# Mutational analysis of a minibinder against DNA-directed RNA polymerase subunit D

The target is DNA-directed RNA polymerase subunit D.

Target sequence: MSKTWYPVIDYEKCISCLACVNFCPHGVYDVQDGKPVVVRPEECVDFCKGCLKGACPTGAISFVGDKVKTITDGGEAQ

Starting binder sequence: GSNLEKFKEYAEKNGEIAQSFYEQIEAARESRKRLERLKKNFPQTLKAHAKLAEENGLDAEEFGRLAIEAFEEVAQ

Backbone model:
Amino acid sequence: MSKTWYPVIDYEKCISCLACVNFCPHGVYDVQDGKPVVVRPEECVDFCKGCLKGACPTGAISFVGDKVKTITDGGEAQ
Amino acid sequence: GSNLEKFKEYAEKNGEIAQSFYEQIEAARESRKRLERLKKNFPQTLKAHAKLAEENGLDAEEFGRLAIEAFEEVAQ
Repeated sequence: MSKTWYPVIDYEKCISCLACVNFCPHGVYDVQDGKPVVVRPEECVDFCKGCLKGACPTGAISFVGDKVKTITDGGEAQ
Repeated sequence: GSNLEKFKEYAEKNGEIAQSFYEQIEAARESRKRLERLKKNFPQTLKAHAKLAEENGLDAEEFGRLAIEAFEEVAQ
């Protein structure tokens, strides 16, 4: 509930190579039906992008809490 | 090591797909949990990366041989 940073997988880009599962030492990912799934998002280290930058070969991983990519936050309240 | 360094040099010359696989193997050197996961998933990881590599102009057989040799060195 209070977790603000965790990965999300774009299954249209994902090739199910399991690189993210292999890389993450915190048990964030597991394998279900031959695909990577986020099973423990609370274990993701805040602001860590290691599974994207150092493992995922297709850029299929993004992160909830990454405000730089939010298009609705900028200046709308003014 | 020698096989891991050979794969590192290969990855540096051949782009992000090879680099991704090298990074997984290198990370497993220093983490038992990563090594166990890489061992468990290796056939699927290798197949997917080799296919992607071939689609991007790399020799899948060469990629696979170098990756396997590097992994076997680390997995001992």

All structures and binding outcomes described here are computed predictions, not measurements.

Round 1. The binder mutations E23D and K33A shorten a glutamate resting on target G54 and remove a lysine that grazes target P25. Together they tend to leave predicted binding alone, and the starting design remains the current lead. D23 hardly reaches G54 and A33 makes no lasting contact, which suggests that neither original contact contributes much.

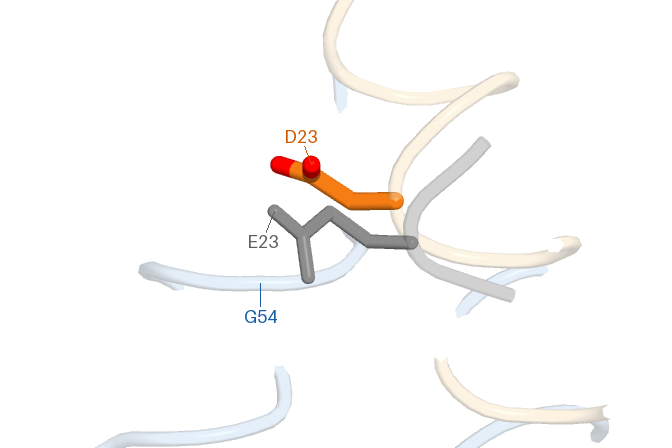
E23D beside target G54, with the old side chain in gray, the new one in orange and the target in blue. The close-ups each come from a single predicted structure, whose polar contacts are dashed; only those that persist from model to model count as bonds in the text.

Round 2. R37N and H49F alter helix 3, where R37 hydrogen-bonds to the backbone of target V21 and C24, and H49 lies against target C17 and P57. In predicted binding the variant is improved, and it becomes the current lead. N37 keeps the backbone bonds and adds packing against target N22, while F49 extends its contacts to target A19. Either closer fit could explain the gain.

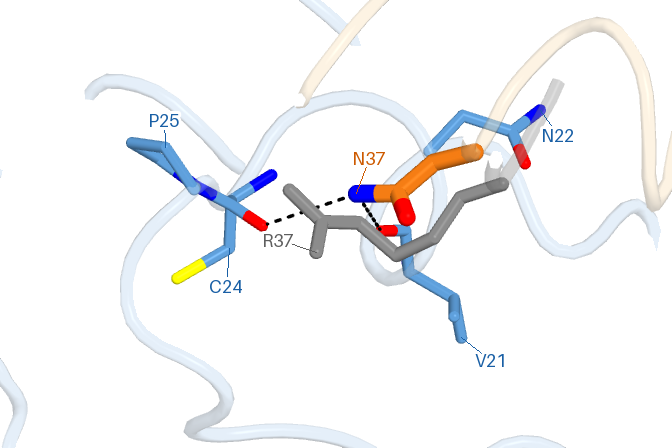
R37N with target V21, N22, C24 and P25.

Round 3. E23L and Q24N fall in helix 2. E23 now only brushes target K53 and G54, while Q24 touches target A19 and hydrogen-bonds to target N22. The computed verdict is beneficial, and both mutations are carried forward. L23 settles against G54, and N24 adds a bond to the A19 backbone while keeping the glutamine's contacts. The shorter amide may fit better, although its effect cannot be separated from the leucine's.

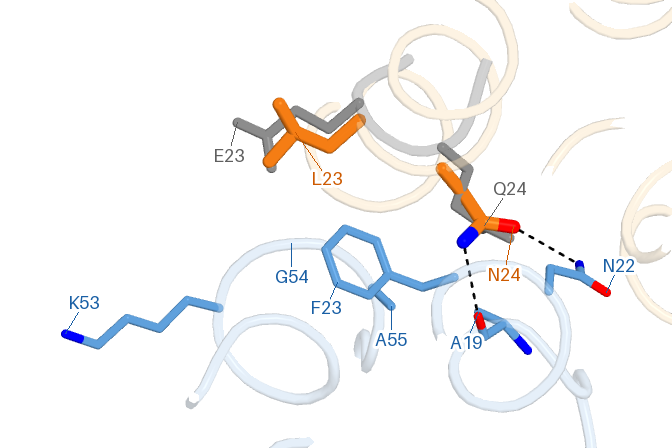
Q24N and E23L with target A19, N22, F23, K53, G54 and A55.

Round 4. R34K replaces an arginine that lies against target F23 and bonds to its backbone, and F49H restores histidine where phenylalanine covers target C17, A19 and P57. Predicted binding after these mutations is tentatively unchanged, so the current lead stands. K34 loses the bond but touches target F23 and P25, and H49 gives up A19. Neither lost contact appears essential.

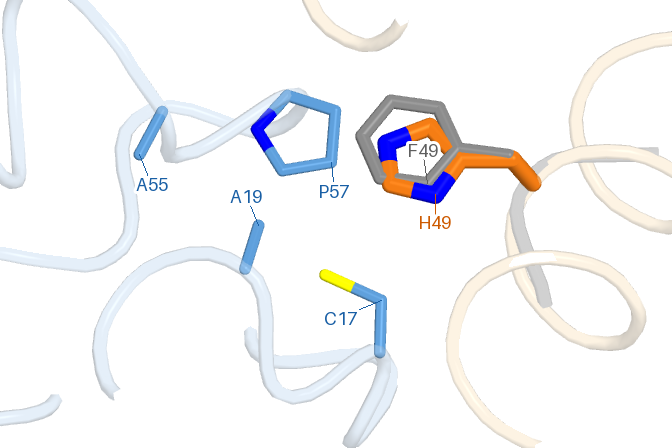
F49H with target C17, A19, A55 and P57.

Round 5. N24M and R34V replace side chains that hydrogen-bond to the target, N24 to A19 and N22, and R34 to F23. Set against the current lead, the variant is predicted to be a weaker binder and is dropped. M24 retains only packing against A19 and N22, and V34 against target F23 and P25. Since round 4 tolerates losing the bond from R34, the missing amide at position 24 is the likelier cause.

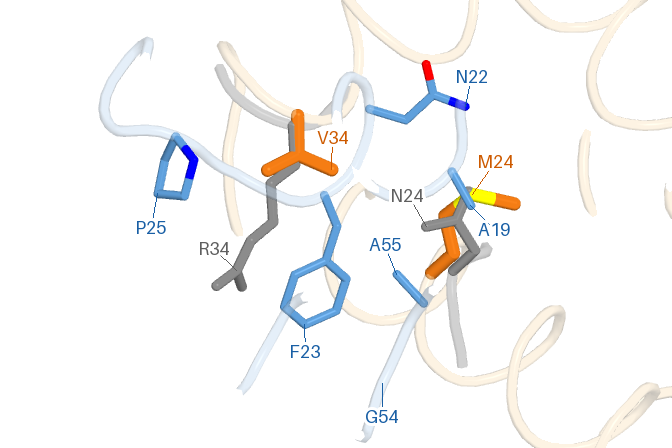
N24M and R34V with target A19, N22, F23, P25, G54 and A55.

Round 6. L38G removes a side chain that skims target N22, and F49M replaces the ring over target C17, A19 and P57. The modelled interaction is undisturbed by the pair, and neither is kept. G38 remains marginally in touch with N22, while M49 holds C17 and P57. A flexible hydrophobic chain can apparently stand in for the ring.

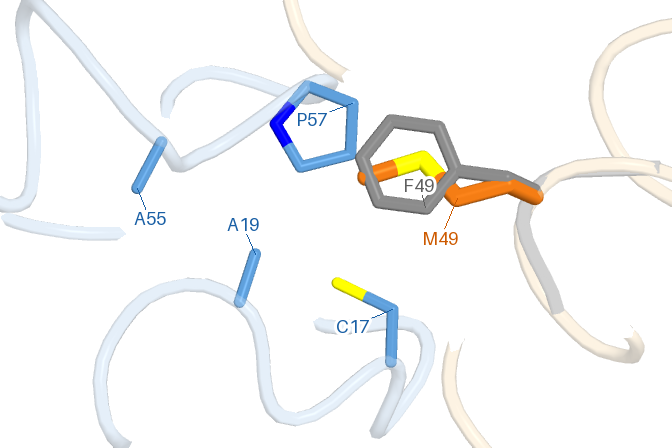
F49M with target C17, A19, A55 and P57.

Round 7. Consider F21M, N56R and I68T, in binder helices 2, 3 and 4, at positions with no persistent target contact. They tend to leave predicted binding alone and are not adopted. The new residues also stay off the target, which probably explains the result, although binder L38 now rests against target N22.

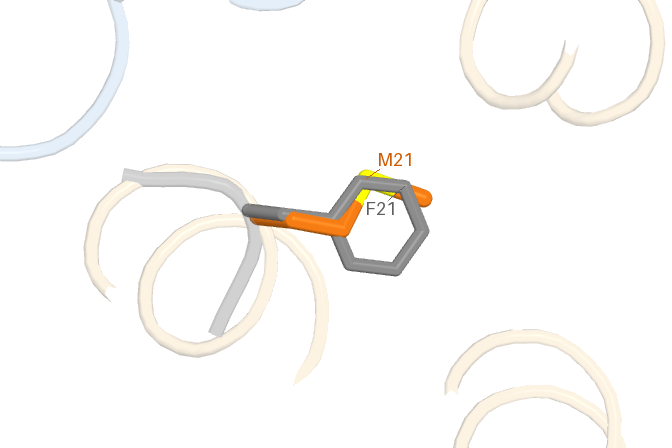
F21M, with no target residue near enough to be drawn.

Round 8. Y10W, K33R and E54K change three binder residues, of which only K33 touches the target, at P25. In terms of computed binding the variant is unchanged, and the current lead is retained. R33 keeps that contact, plausibly through its similar aliphatic stem, and W10 and K54 stay outside the interface. Binder A48 loses touch with target I15 at no evident cost.

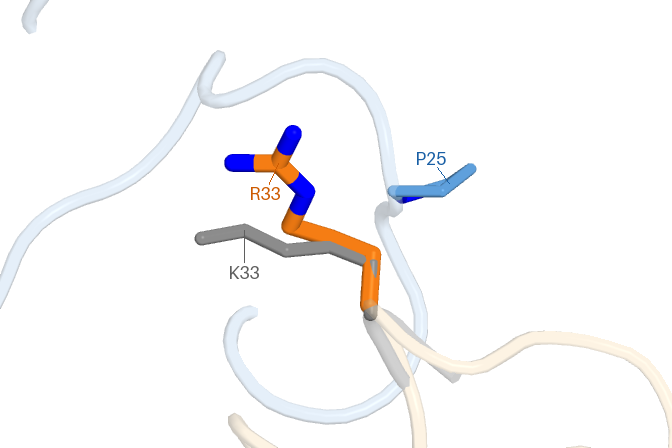
K33R beside target P25.

Round 9. T45I and F49I place two isoleucines in helix 3. T45 hydrogen-bonds to the target's C17 backbone and to its N22, while F49 covers target C17, A19 and P57. The computed verdict is strongly detrimental, and the variant is discarded. I45 lies against C17 and A19 without the threonine's bonds, I49 misses A19, and binder N37 loses its bond to target C24. Removing the hydroxyl probably leaves polar target groups unsatisfied, and β-branching at position 49 may add to the cost.

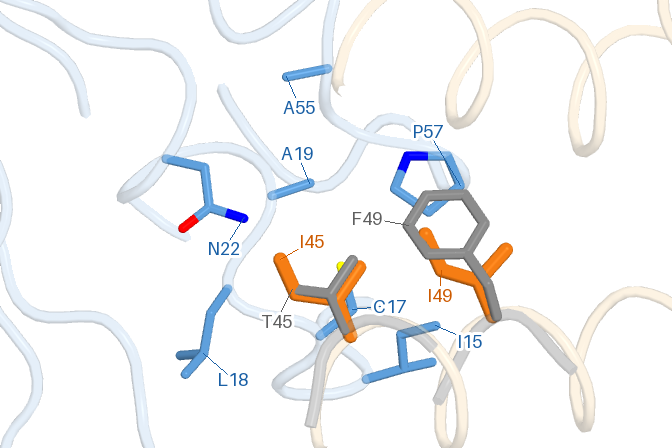
T45I and F49I with target I15, C17, L18, A19, N22, A55 and P57.

Round 10. A27V and K33I put branched hydrophobic residues at positions resting on target F23 and P25, respectively. Predicted binding afterwards is tentatively unchanged, and neither mutation is kept. Each new residue has the same partner as before, and binder R34 also reaches P25. Extra hydrophobicity seems to bring little at this patch.

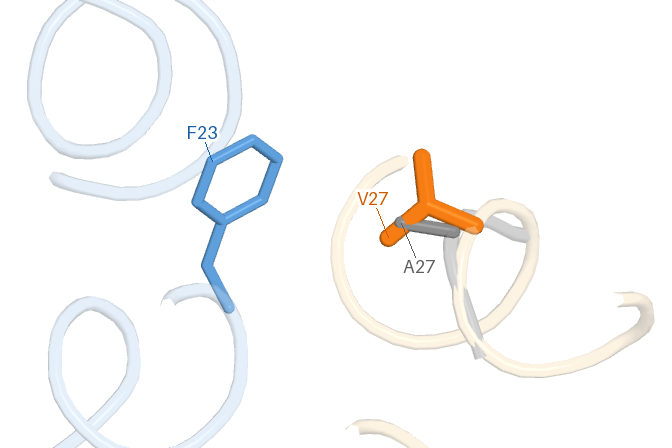
A27V beside target F23.

Round 11. S2P, K33R and L38F change a serine outside the interface, a lysine on target P25 and a leucine that skims target N22. Set against the current lead, the variant is predicted to be a stronger binder and replaces it. F38 sits against N22, R33 stays on P25, and P2 makes no steady contact. In helix 2, S20 and N24 gain bonds to the backbone of target A55, as N24 leaves target A19 and L23 eases off target G54. Because K33R also appears in the neutral round 8, the larger surface of F38 is a plausible cause, though not an isolated one.

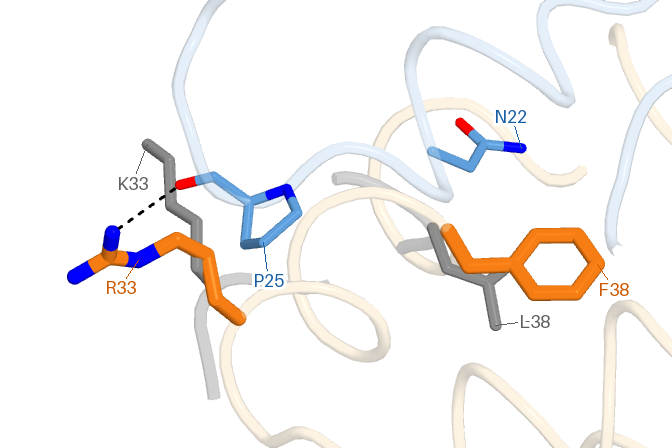
K33R and L38F with target N22 and P25.

Round 12. R34K, Q44A and A48G all trim helix 3. R34 bonds to the backbone of target F23, Q44 to that of target S16 and G34, and A48 nestles against target I15 and C17. With these mutations the modelled interaction is undermined, and the current lead stands. K34 and A44 lose those bonds, although A44 still touches target L18, and G48 scarcely reaches its partners. As R34K is tolerated in round 4, the losses at positions 44 and 48 probably matter more.

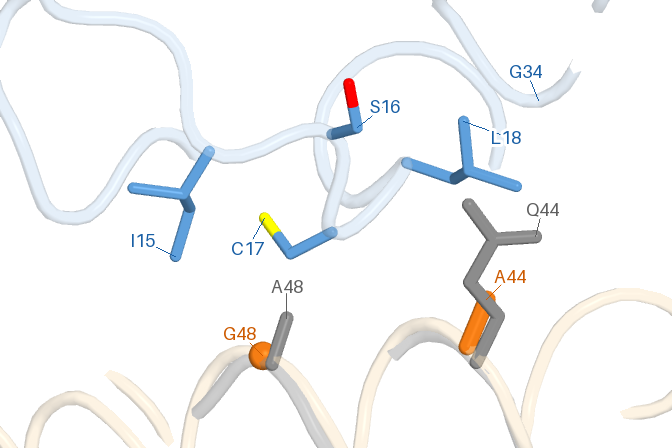
Q44A and A48G with target I15, S16, C17, L18 and G34.

Round 13. Consider N24F and Q44N, which replace the amide bonded to target A55 and shorten the one bonded to target S16 and G34. They tend to worsen predicted binding greatly and are rejected. The complex cannot be modelled with confidence, so no contacts are available to explain the result. A bulky ring at position 24 or insufficient reach at 44 could each be responsible.

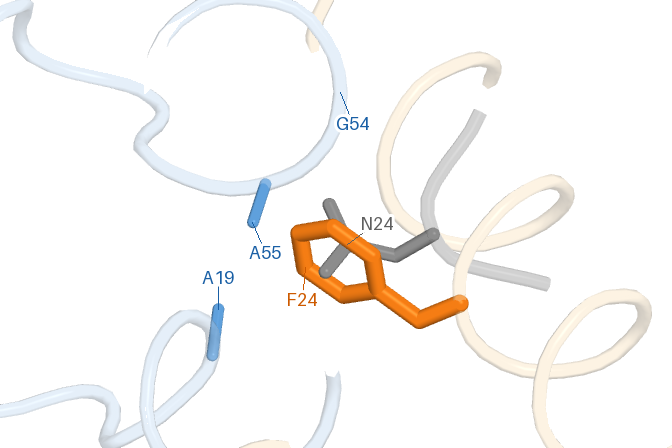
N24F with target A19, G54 and A55.

Round 14. N24I removes the amide bonded to target A55, and A48L enlarges the residue against target I15 and C17. In predicted binding the variant is severely impaired, and it is set aside. I24 touches target A19 and A55 without hydrogen bonding, L48 spreads onto target S16, and binder S20 loses target A55 and P57. The cause may be lost polar pairing, crowding at position 48, or both.

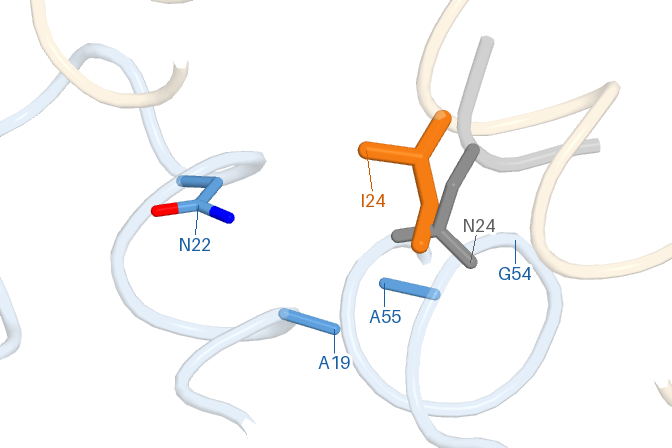
N24I with target A19, N22, G54 and A55.

Round 15. L23E restores glutamate where leucine brushes target K53 and G54, and F49I replaces the ring on target C17, A19 and P57. The computed verdict is strongly detrimental, so neither is kept. E23 rests on G54 and I49 loses A19, while binder N24 shifts from target A55 back to A19 and N22. Histidine and methionine also miss A19 without penalty, so the branched shape of isoleucine is the more plausible problem, though E23 may contribute.

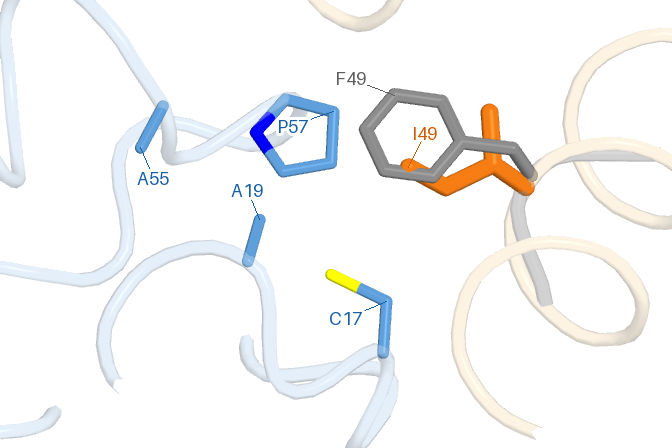
F49I with target C17, A19, A55 and P57.

Round 16. N24L, N37I and Q44H replace amides that bond to the target backbone: N24 at A55, N37 now at N22, and Q44 at S16 and G34. Predicted binding after these mutations is sharply reduced, and the current lead is retained. L24 lies against target A19, N22 and F23, and I37 against target V21, neither with a hydrogen bond. H44 keeps the bond to S16 but not to G34. Nonpolar contact seems a poor substitute for this backbone pairing.

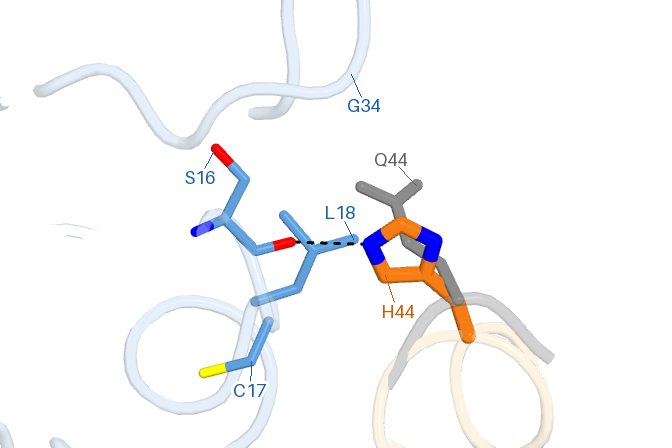
Q44H with target S16, C17, L18 and G34.

Round 17. F38T shrinks the residue lying on target N22, and T45V swaps the hydroxyl bonded to target C17 and N22 for a methyl group. Set against the current lead, the variant is predicted to be a far weaker binder and is dropped. T38 still touches N22. V45 lies against target C17 and A19 and makes a main-chain bond to C17, but none to N22. Valine nearly matches threonine in shape, so this result, like round 9, points to the hydroxyl without isolating it.

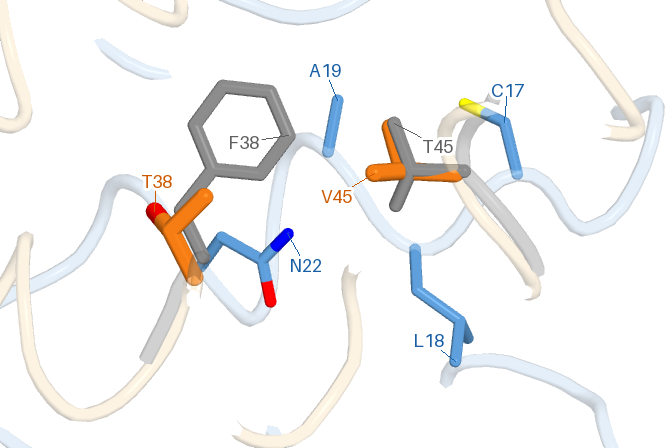
T45V and F38T with target C17, L18, A19 and N22.

Round 18. S20I replaces a serine that bonds to the backbone of target A55 and touches target P57, and A27M lengthens the residue on target F23. The modelled interaction is undisturbed by these mutations, and the current lead stands. I20 keeps P57 without the bond to A55, and M27 stays on F23. That bond appears dispensable, unless added packing offsets its loss.

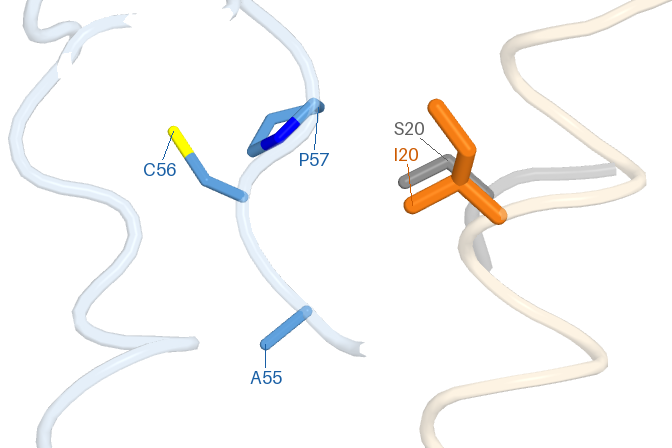
S20I with target A55, C56 and P57.

The best design is the one from round 11, which carries S2P, E23L, Q24N, K33R, R37N, L38F and H49F. It is predicted to bind far better than the starting design, and its interface is modelled with confidence.

Final binder sequence: GPNLEKFKEYAEKNGEIAQSFYLNIEAARESRRRLENFKKNFPQTLKAFAKLAEENGLDAEEFGRLAIEAFEEVAQ

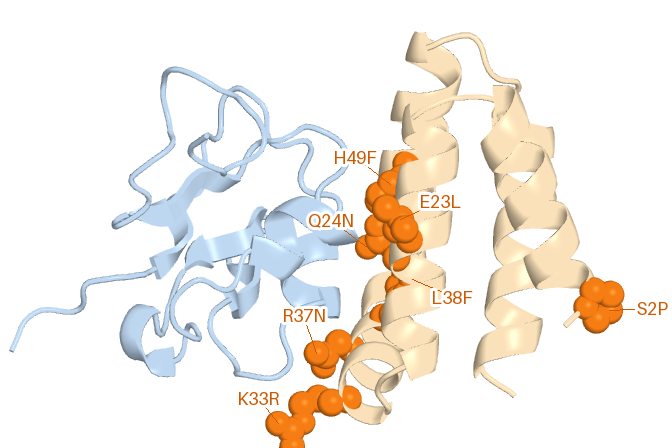
The final complex, with the target in pale blue, the binder in pale orange and the side chains that differ from the start as orange spheres.

For this target, the predictions favor a binder whose helices 2 and 3 present neutral polar side chains to the exposed target backbone and to target N22. The preferred set is asparagine at position 24 for target A55, asparagine at 37 for N22, glutamine at 44 for target S16 and G34, and threonine at 45 for target C17 and N22. Binder N41 also bonds to N22 but is never varied.

Around these residues, the predictions favor packing of the appropriate shape: a small alanine at 48 against target I15 and C17, phenylalanine at 38 over target N22, and phenylalanine at 49 over target C17, A19 and P57, with histidine or methionine tolerated there. Binder L52, also untested, lies against target I15 and P57. Positions 20, 27 and 33 accept varied side chains, and position 34 accepts lysine.

The predictions disfavor variants with hydrophobic replacements at 24, 37 or 45, a substitute for glutamine at 44, glycine or leucine at 48, or isoleucine at 49. Because every round combines mutations, each of these preferences remains an inference.